# A minibinder against ATP synthase subunit delta

The target is ATP synthase subunit delta from *Desulfofervidus auxilii*, possibly just one domain of it. The site is a mostly helical surface with adjoining loops, where hydrophobic side chains lie among charged and polar ones.

Target sequence: MIGIGIARRYATALFKVGLEDNKVEEYGKELKEITDFLEANKDLKSYLITPLFEKSLRKQVLETILEKANLSEIMKRFLTLLFDKKRLLYLKDIFNYYATLLDEYKGICRAELISAVSLTDDILEAIKARLKEVTGKKEVVLEIKEDPQLIGGVVTKIGDMVYDGSIRRQLNILKENLKRGEV

Starting binder, 90 residues: SREEIERRRRELKRQLQELINQMGEPVARYFRAQRRLPRAEENGDPEEVRELSEELEKLLAEIARLAVRAEVVLRELKEIKKEEKEEEER

Backbone model:
Amino acid sequence: MIGIGIARRYATALFKVGLEDNKVEEYGKELKEITDFLEANKDLKSYLITPLFEKSLRKQVLETILEKANLSEIMKRFLTLLFDKKRLLYLKDIFNYYATLLDEYKGICRAELISAVSLTDDILEAIKARLKEVTGKKEVVLEIKEDPQLIGGVVTKIGDMVYDGSIRRQLNILKENLKRGEV
Amino acid sequence: SREEIERRRRELKRQLQELINQMGEPVARYFRAQRRLPRAEENGDPEEVRELSEELEKLLAEIARLAVRAEVVLRELKEIKKEEKEEEER
């Protein structure tokens, strides 16, 4: 809610800087790298975001990380701003929204597949081809998860839309809706 | 005594700075390995992927260990500040 709006504003601001610098992809990669690092090191993340500890020491730790990560000057300034404004806790949400902005800029459809079983490469390529056709996007990136507890075999998520059940059946339903002029 | 408390405080601050400095190399190695991993996956080199993944895990554990030690030093600094306040109020 409030955190989502804050994260979207920071992500949008960084994306606009990336457009001006012609580095939206570079800044996206850097943002992912530092986000993944902190998510993988929860004790360090907690140390940096908790105001219980001395700010000057926490800032020195952050600056050491940013320097040794060899991030661009813009990214180091952005992350330092987040720290100073006590917004570093939103970093994951900031990256997630930045990634959606970058996908839109590049014409990418990102879809999550959740399956009870492993899917063959042939099935995966058929799903990609169908999603390209339905969405009109230049490229489709599939993120695959296995969930043995899944009833119905496969779930496909595109943004907010969720399709549960057979992929072939769901793609046919989507195809029928598009033929009738439904979106 | 005041001299002993001040000397201990300076030593704890020095230890904290040293722990922060010690994080530098494992952090640098982490990001180098993290950046190499996609290339190793594209090249289809399963041994390199395994080695990088093991290195990443080892480096995260080392960084976490340094962070825990830094928190212990920070807690000791807080205890010294608390002792100073209690002595001043007497």
């Amino acid at each position: 809610m409030i955190g989502i709006g804050i994260a979207r504003r920071y992500a949008t601001a960084l994306f606009k800087v990336g457009l001006e610098d012609n580095k939206v992809e570079e800044y996206g990669k850097e943002l992912k790298e530092i986000t993944d690092f902190l998510e993988a090191n929860k004790d360090l993340k907690s140390y940096l975001i908790t105001p219980l500890f001395e700010k000057s020491l926490r800032k020195q730790v952050l600056e050491t990380i940013l320097e040794k990560a060899n991030l661009s000057e813009i990214m180091k300034r952005f992350l330092t701003l987040l720290f100073d404004k006590k917004r570093l806790l939103y970093l994951k949400d900031i990256f997630n929204y930045y990634a959606t902005l970058l996908d839109e800029y590049k014409g990418i459809c990102r879809a999550e597949l959740i399956s009870a079983v492993s899917l063959t490469d042939d099935i995966l390529e058929a799903i990609k081809a169908r999603l390209k056709e339905v969405t009109g996007k230049k490229e489709v990136v599939l993120e695959i998860k296995e969930d043995p507890q899944l009833i119905g075999g496969v779930v496909t998520k595109i943004g907010d839309m969720v399709y549960d059940g057979s992929i072939r059946r769901q793609l046919n339903i989507l195809k029928e809706n598009l033929k009738r002029g439904e979106v | 005594s005041r001299e002993e408390i001040e000397r201990r405080r300076r030593e704890l601050k020095r230890q904290l700075q040293e722990l922060i400095n010690q994080m530098g190399e494992p952090v640098a190695r982490y990001f180098r390995a993290q950046r190499r991993l996609p290339r190793a996956e594209e090249n289809g080199d399963p041994e390199e992927v395994r080695e990088l993944s093991e290195e990443l895990e080892k480096l995260l554990a080392e960084i976490a260990r340094l962070a825990v030690r830094a928190e212990v030093v920070l807690r000791e600094l807080k205890e010294i500040k608390k002792e100073e306040k209690e002595e001043e109020e007497r």

The binder meets the site with two helices. All structures and effects described here come from computation, and none has been measured experimentally. Each round mutates the working design, the best one so far, and is compared with it.

## The face around target Phe37

Round 1 tries F31Y in helix 1, and the modelled interface deteriorates sharply. Binder Phe31 rests against target Glu33, Ile34, Phe37 and Ala69, whereas the tyrosine variant has no reliable placement. The added hydroxyl may be hard to accommodate in this largely nonpolar spot. Phe31 stays.

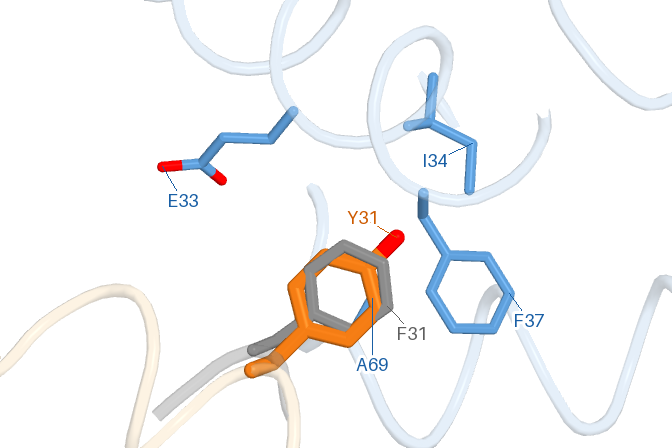
F31Y beside target Glu33, Ile34, Phe37 and Ala69, with the old side chain gray, the new one orange and target residues blue. Dashes in these pictures mark polar contacts in a single prediction; the text follows the consensus of the predictions, so the two can differ.

With L60I in helix 2, round 2 ranks higher. Both side chains contact target Ala40, but binder Ile20 now reaches target Thr64, and binder Gln34 hydrogen-bonds to the backbone of target Glu33. Branching closer to the backbone may adjust how the helices sit. L60I enters the working design.

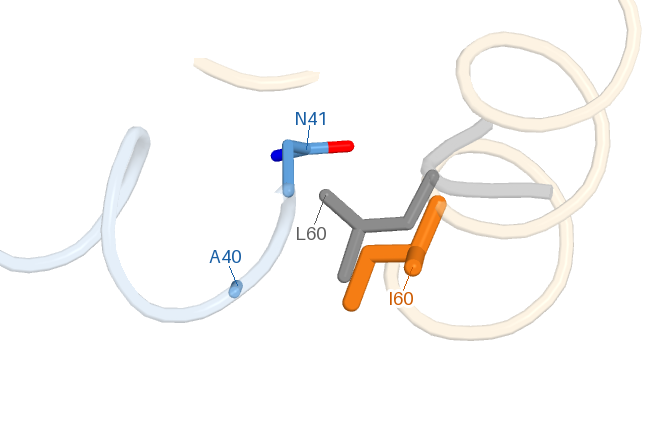
L60I with target Ala40 and Asn41.

Round 3 combines G24E and A67V and ranks much lower. Binder Gly24 grazes target Thr64 and Lys68, and the backbone of binder Ala67 hydrogen-bonds to target Tyr47. The variant binder sits differently, with Val67 against target Gln170 and Leu171 and Glu24 lacking a consistent partner. Added bulk could disturb the original fit, but neither mutation can be blamed individually. Both are dropped.

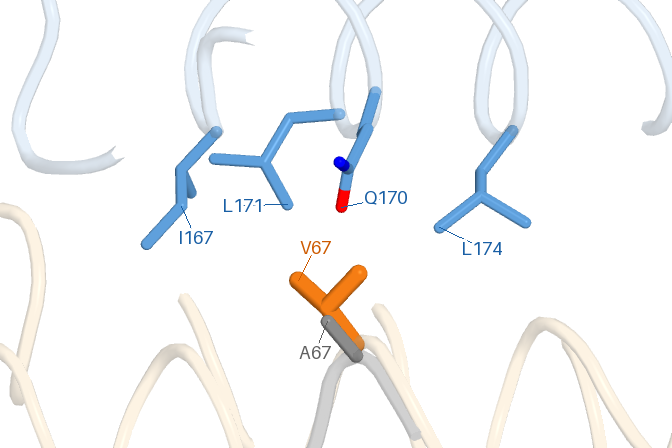
A67V near target Ile167, Gln170, Leu171 and Leu174, with the old binder laid onto the new pose.

F31Q, in round 4, makes the modelled interface deteriorate severely. The phenyl ring's contacts with target Glu33, Ile34, Phe37 and Ala69 give way to a complex that cannot be modelled with confidence. A flexible polar amide is probably a poor substitute for a hydrophobic ring here, and Phe31 is retained.

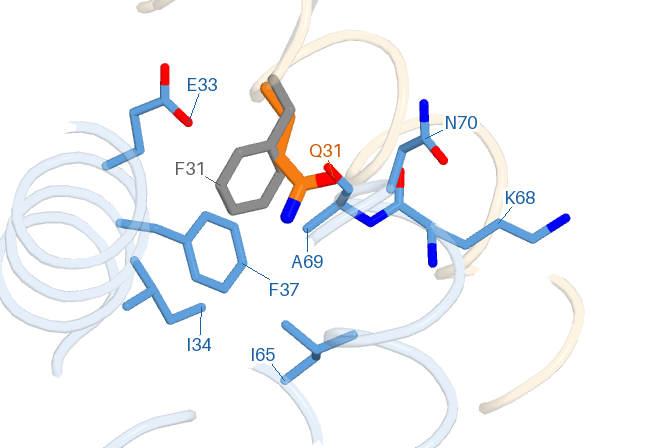
F31Q laid onto the earlier design's pose, with target residues including Glu33, Ile34, Phe37 and Ala69.

Round 5 applies F31Y to the design carrying Ile60, and it ranks far lower. Again, no dependable binding arrangement replaces the one in which binder Phe31 nestles by target Ile34 and Phe37. Ile60 does not rescue the tyrosine, which is discarded.

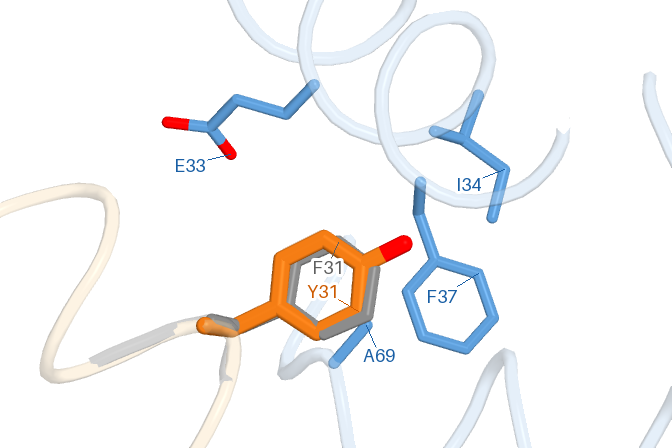
F31Y with target Glu33, Ile34, Phe37 and Ala69.

## Around target Leu57 and the neighbouring helix

The modelled interface improves in round 6 with L74G. Binder Leu74, in helix 2, leans on target Phe53 and Leu57, while glycine only brushes Phe53. Binder Ile63 gains target Leu44 and binder Ala67 gains target Asp43 and Leu44, although binder Ile20 loses target Thr64. Glycine usually costs helix stability, but removing the leucine may let this helix settle closer to the target. Gly74 is carried forward.

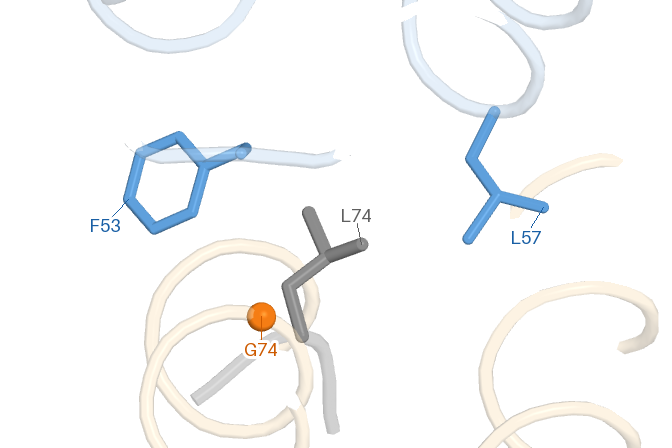
L74G with target Phe53 and Leu57.

Round 7 pairs L16A with V27I, both in helix 1, and ranks higher. Binder Ala16 still touches target Leu57, and binder Ile27 keeps valine's partners, target Phe37, Ile65 and Lys68. Binder Ile20, Met23 and Phe31 pick up target Leu57, Val61 and Ile65, respectively. Meanwhile, Met23 loses target Leu44, and Phe31 and binder Gln34 lose their contacts with target Glu33.

Trimming one side chain and enlarging another may seat the helix better on this hydrophobic strip, though their contributions cannot be separated. Both join the working design.

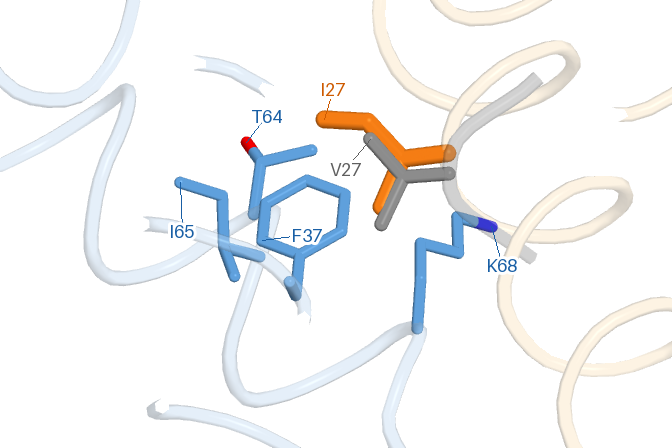
V27I with target Phe37, Thr64, Ile65 and Lys68.

K13H leaves the ranking about level in round 8. Binder Lys13, in helix 1, has no lasting target contact, while histidine hydrogen-bonds to target Glu54 and touches Leu57. Other contacts shift: binder Gln17 gains a hydrogen bond to target Gln60, for example, but binder Glu71 loses target Tyr47 and binder Val73 loses target Leu57. Gains and losses may cancel, and Lys13 stays.

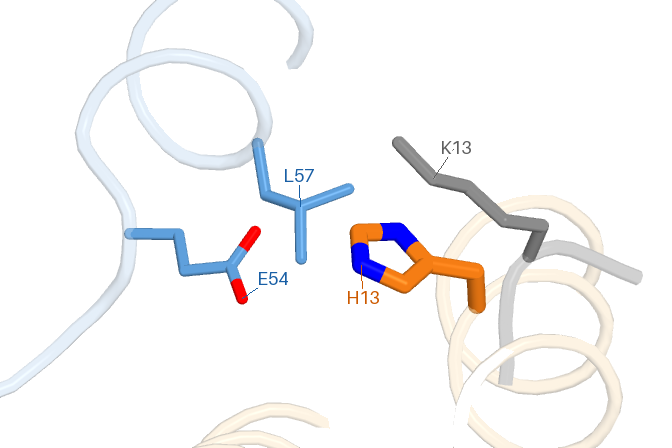
K13H with target Glu54 and Leu57.

## The rim of the Phe37 patch

In round 9, Y30Q ranks about the same. Glutamine preserves the contact of binder Tyr30 with target Phe37 and adds a hydrogen bond to target Asn41, which binder Ile63 stops touching. This helix 1 position apparently does not need a ring, but the mutation is not kept.

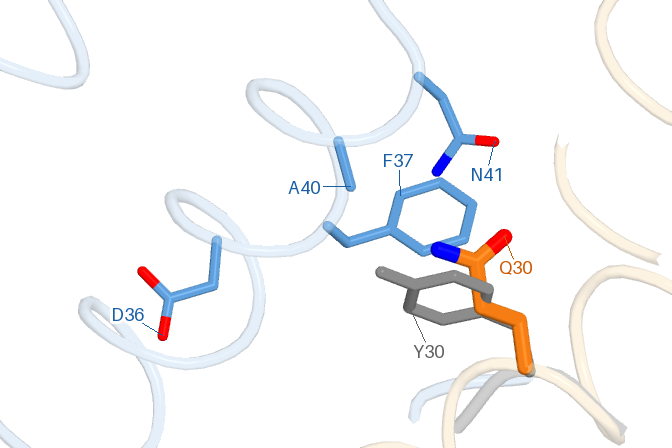
Y30Q with target Asp36, Phe37, Ala40 and Asn41.

Round 10 brings F31Y together with Q34F, and the modelled interface deteriorates. Binder Tyr31 keeps target Phe37 and Ala69 but lacks phenylalanine's contact with Ile65. Binder Gln34 only skims target Glu33, Asp36 and Phe37; Phe34 lies against Glu33, while binder Arg35 loses its packing there. The result fits a dislike of polarity at position 31, though Phe34 may also contribute. Neither is adopted.

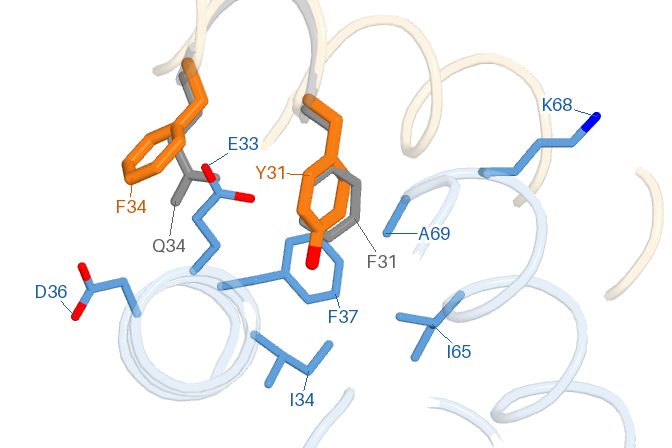
F31Y and Q34F with target residues including Glu33, Phe37, Ile65 and Ala69.

## Binder positions 19 and 82

L19I, in round 11, leaves the modelled interface essentially unchanged. Neither leucine nor isoleucine at this helix 1 position holds a target contact, so the swap presumably matters little to the fit. Leu19 remains.

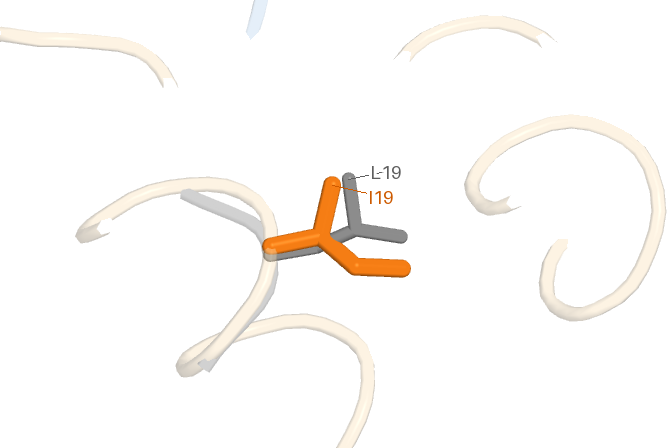
L19I, with no target residue close enough to draw.

Round 12 tests K82A in helix 2, with no appreciable change in rank. Binder Lys82 has no regular partner on the target, and neither does alanine, so removing the charge seems to cost nothing. The lysine stays.

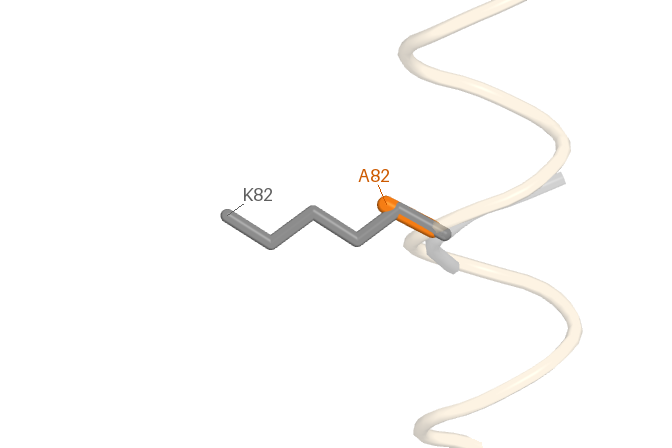
K82A, with no target residue near enough to show.

## The edges by target Glu33, Lys68 and Phe53

The ranking holds steady for R35K in round 13. Binder Arg35, in helix 1, lies against target Glu33, forms a salt bridge with it and hydrogen-bonds to the backbone of target Ala69. Lysine keeps only the salt bridge, while binder Phe31 gains target Glu33 and Lys68. Arginine's extra interactions look dispensable, but it stays in the working design.

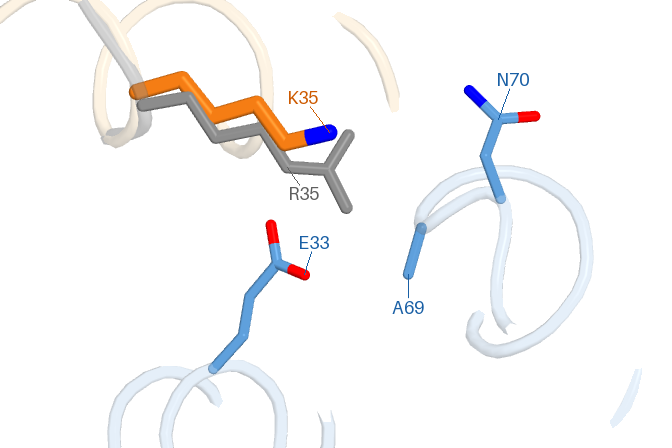
R35K with target Glu33, Ala69 and Asn70.

Round 14 makes A28D and Y30M and ranks much the same. Binder Asp28 touches target Lys68 as alanine does, with no salt bridge despite their opposite charges. Binder Met30 retains target Phe37 and adds Asn41, and binder Phe31 gains target Lys68. The pair seems tolerated but is not carried forward.

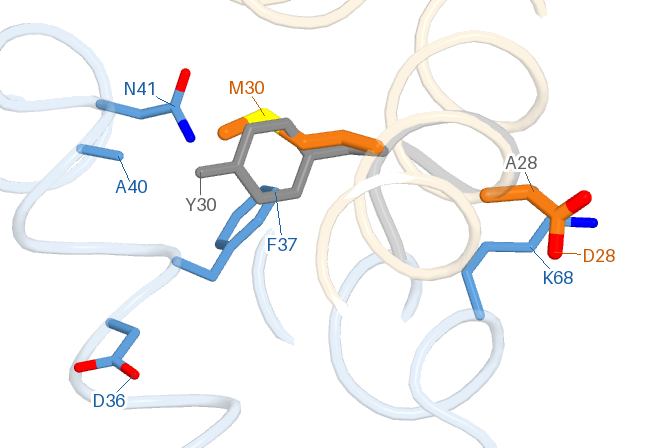
A28D and Y30M with target Asp36, Phe37, Ala40, Asn41 and Lys68.

With G24Q in round 15, the modelled interface is neither clearly better nor worse. Binder Gly24, in helix 1, hardly reaches target Thr64 and Lys68. Glutamine hydrogen-bonds to both and rests on Lys68, which binder Phe31 also gains. There is evidently room for a side chain, but these bonds may only replace ones made with water. Gly24 is kept.

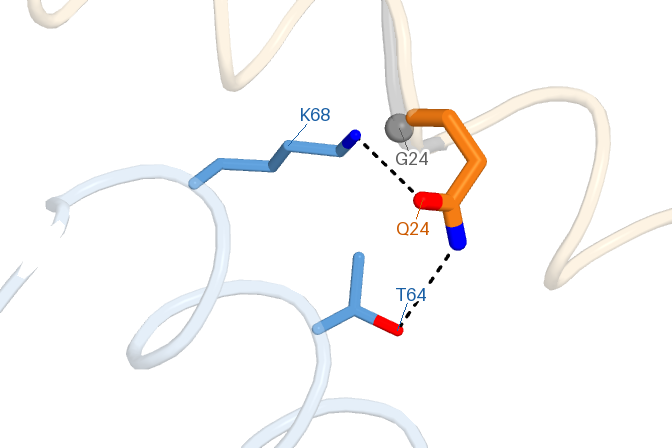
G24Q with target Thr64 and Lys68.

Round 16 reverses a charge with R35D and ranks about equally. Binder Arg35's salt bridge to target Glu33 and hydrogen bond to target Ala69 vanish, leaving aspartate near the like-charged Glu33. Binder Phe31 gains target Glu33 and Lys68. The contacts do not fully explain this tolerance, though water may screen the charges. Arg35 remains.

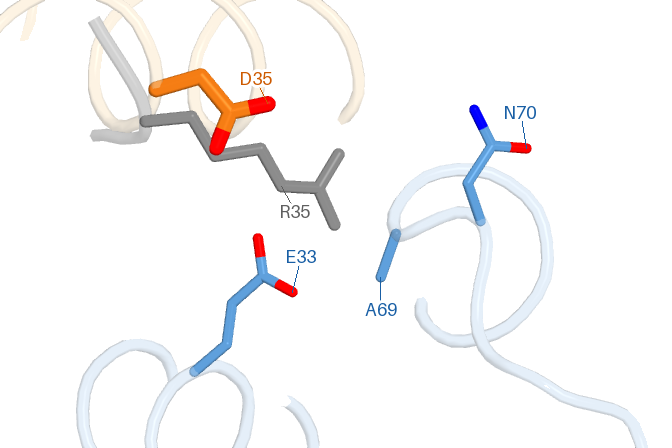
R35D with target Glu33, Ala69 and Asn70.

Y30W and A67S together barely move the ranking in round 17. Binder Trp30 extends beyond target Phe37 to Asp36 and Ala40, while binder Ser67 keeps alanine's contacts with target Asp43 and Leu44. Binder Phe31 trades target Ile65 for Glu33. The larger ring and small hydroxyl both appear to fit, without net benefit, and neither is kept.

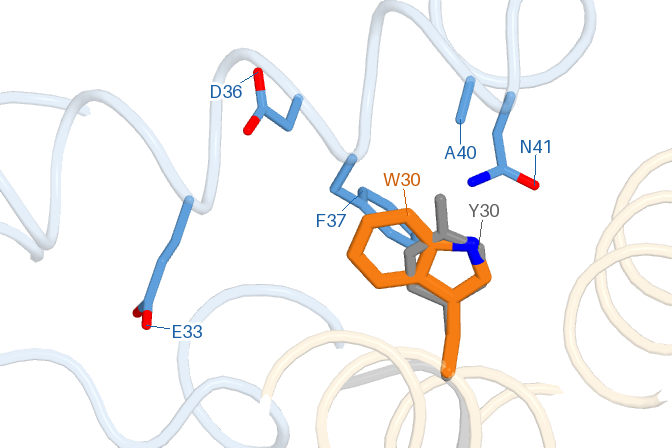
Y30W with target Glu33, Asp36, Phe37, Ala40 and Asn41.

In round 18, R75K gives a comparable rank. Either side chain at this helix 2 position lies against target Phe53, plausibly because both offer a long aliphatic stem and a positive tip to the ring. Arg75 stays.

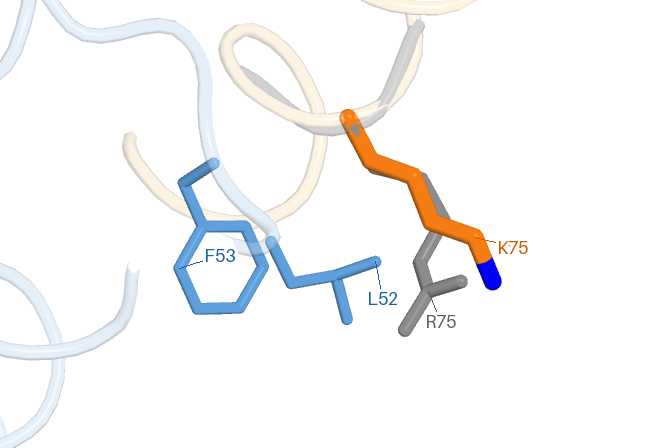
R75K with target Leu52 and Phe53.

## The whole interface

The best design carries L16A, V27I, L60I and L74G. It ranks far higher than the start, and its interface is predicted with confidence.

Final sequence: SREEIERRRRELKRQAQELINQMGEPIARYFRAQRRLPRAEENGDPEEVRELSEELEKLIAEIARLAVRAEVVGRELKEIKKEEKEEEER

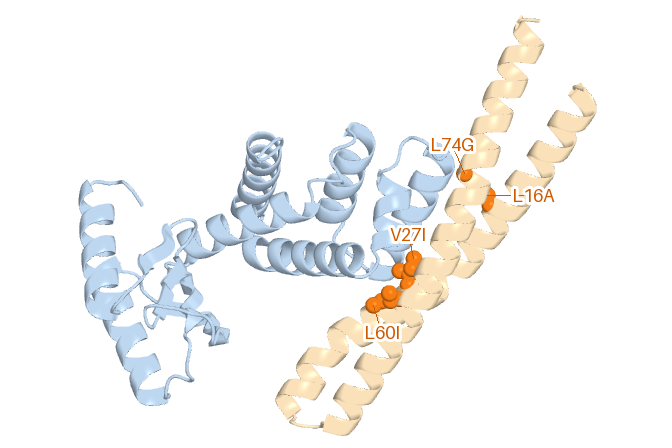
The final complex, with the target pale blue, the binder pale orange and side chains that differ from the start as orange spheres.

The predictions favor a hydrophobic centre on helix 1. Binder Phe31 and Ile27 cover target Phe37 and Ile65, while binder Ala16, Ile20 and Met23 line the strip formed by target Leu57 and Val61. Position 31 is the most demanding of those tested, so keep phenylalanine and avoid tyrosine or glutamine.

On helix 2, the models prefer isoleucine to leucine at 60 and glycine to leucine at 74. In the final model, Gly74 makes a backbone-to-backbone hydrogen bond with target Glu54, which also forms a salt bridge with binder Lys81. Binder Ile63 and Ala67 meet target Leu44. A small residue at 67 looks safest, and Val67 combined with Glu24 is best avoided.

Binder positions 30 and 35 accept varied chemistry, and extra hydrogen bonds from 13, 24 or 30 bring no clear predicted gain. In these models, the target chiefly rewards close nonpolar packing, with side chains sized to let both helices sit snugly.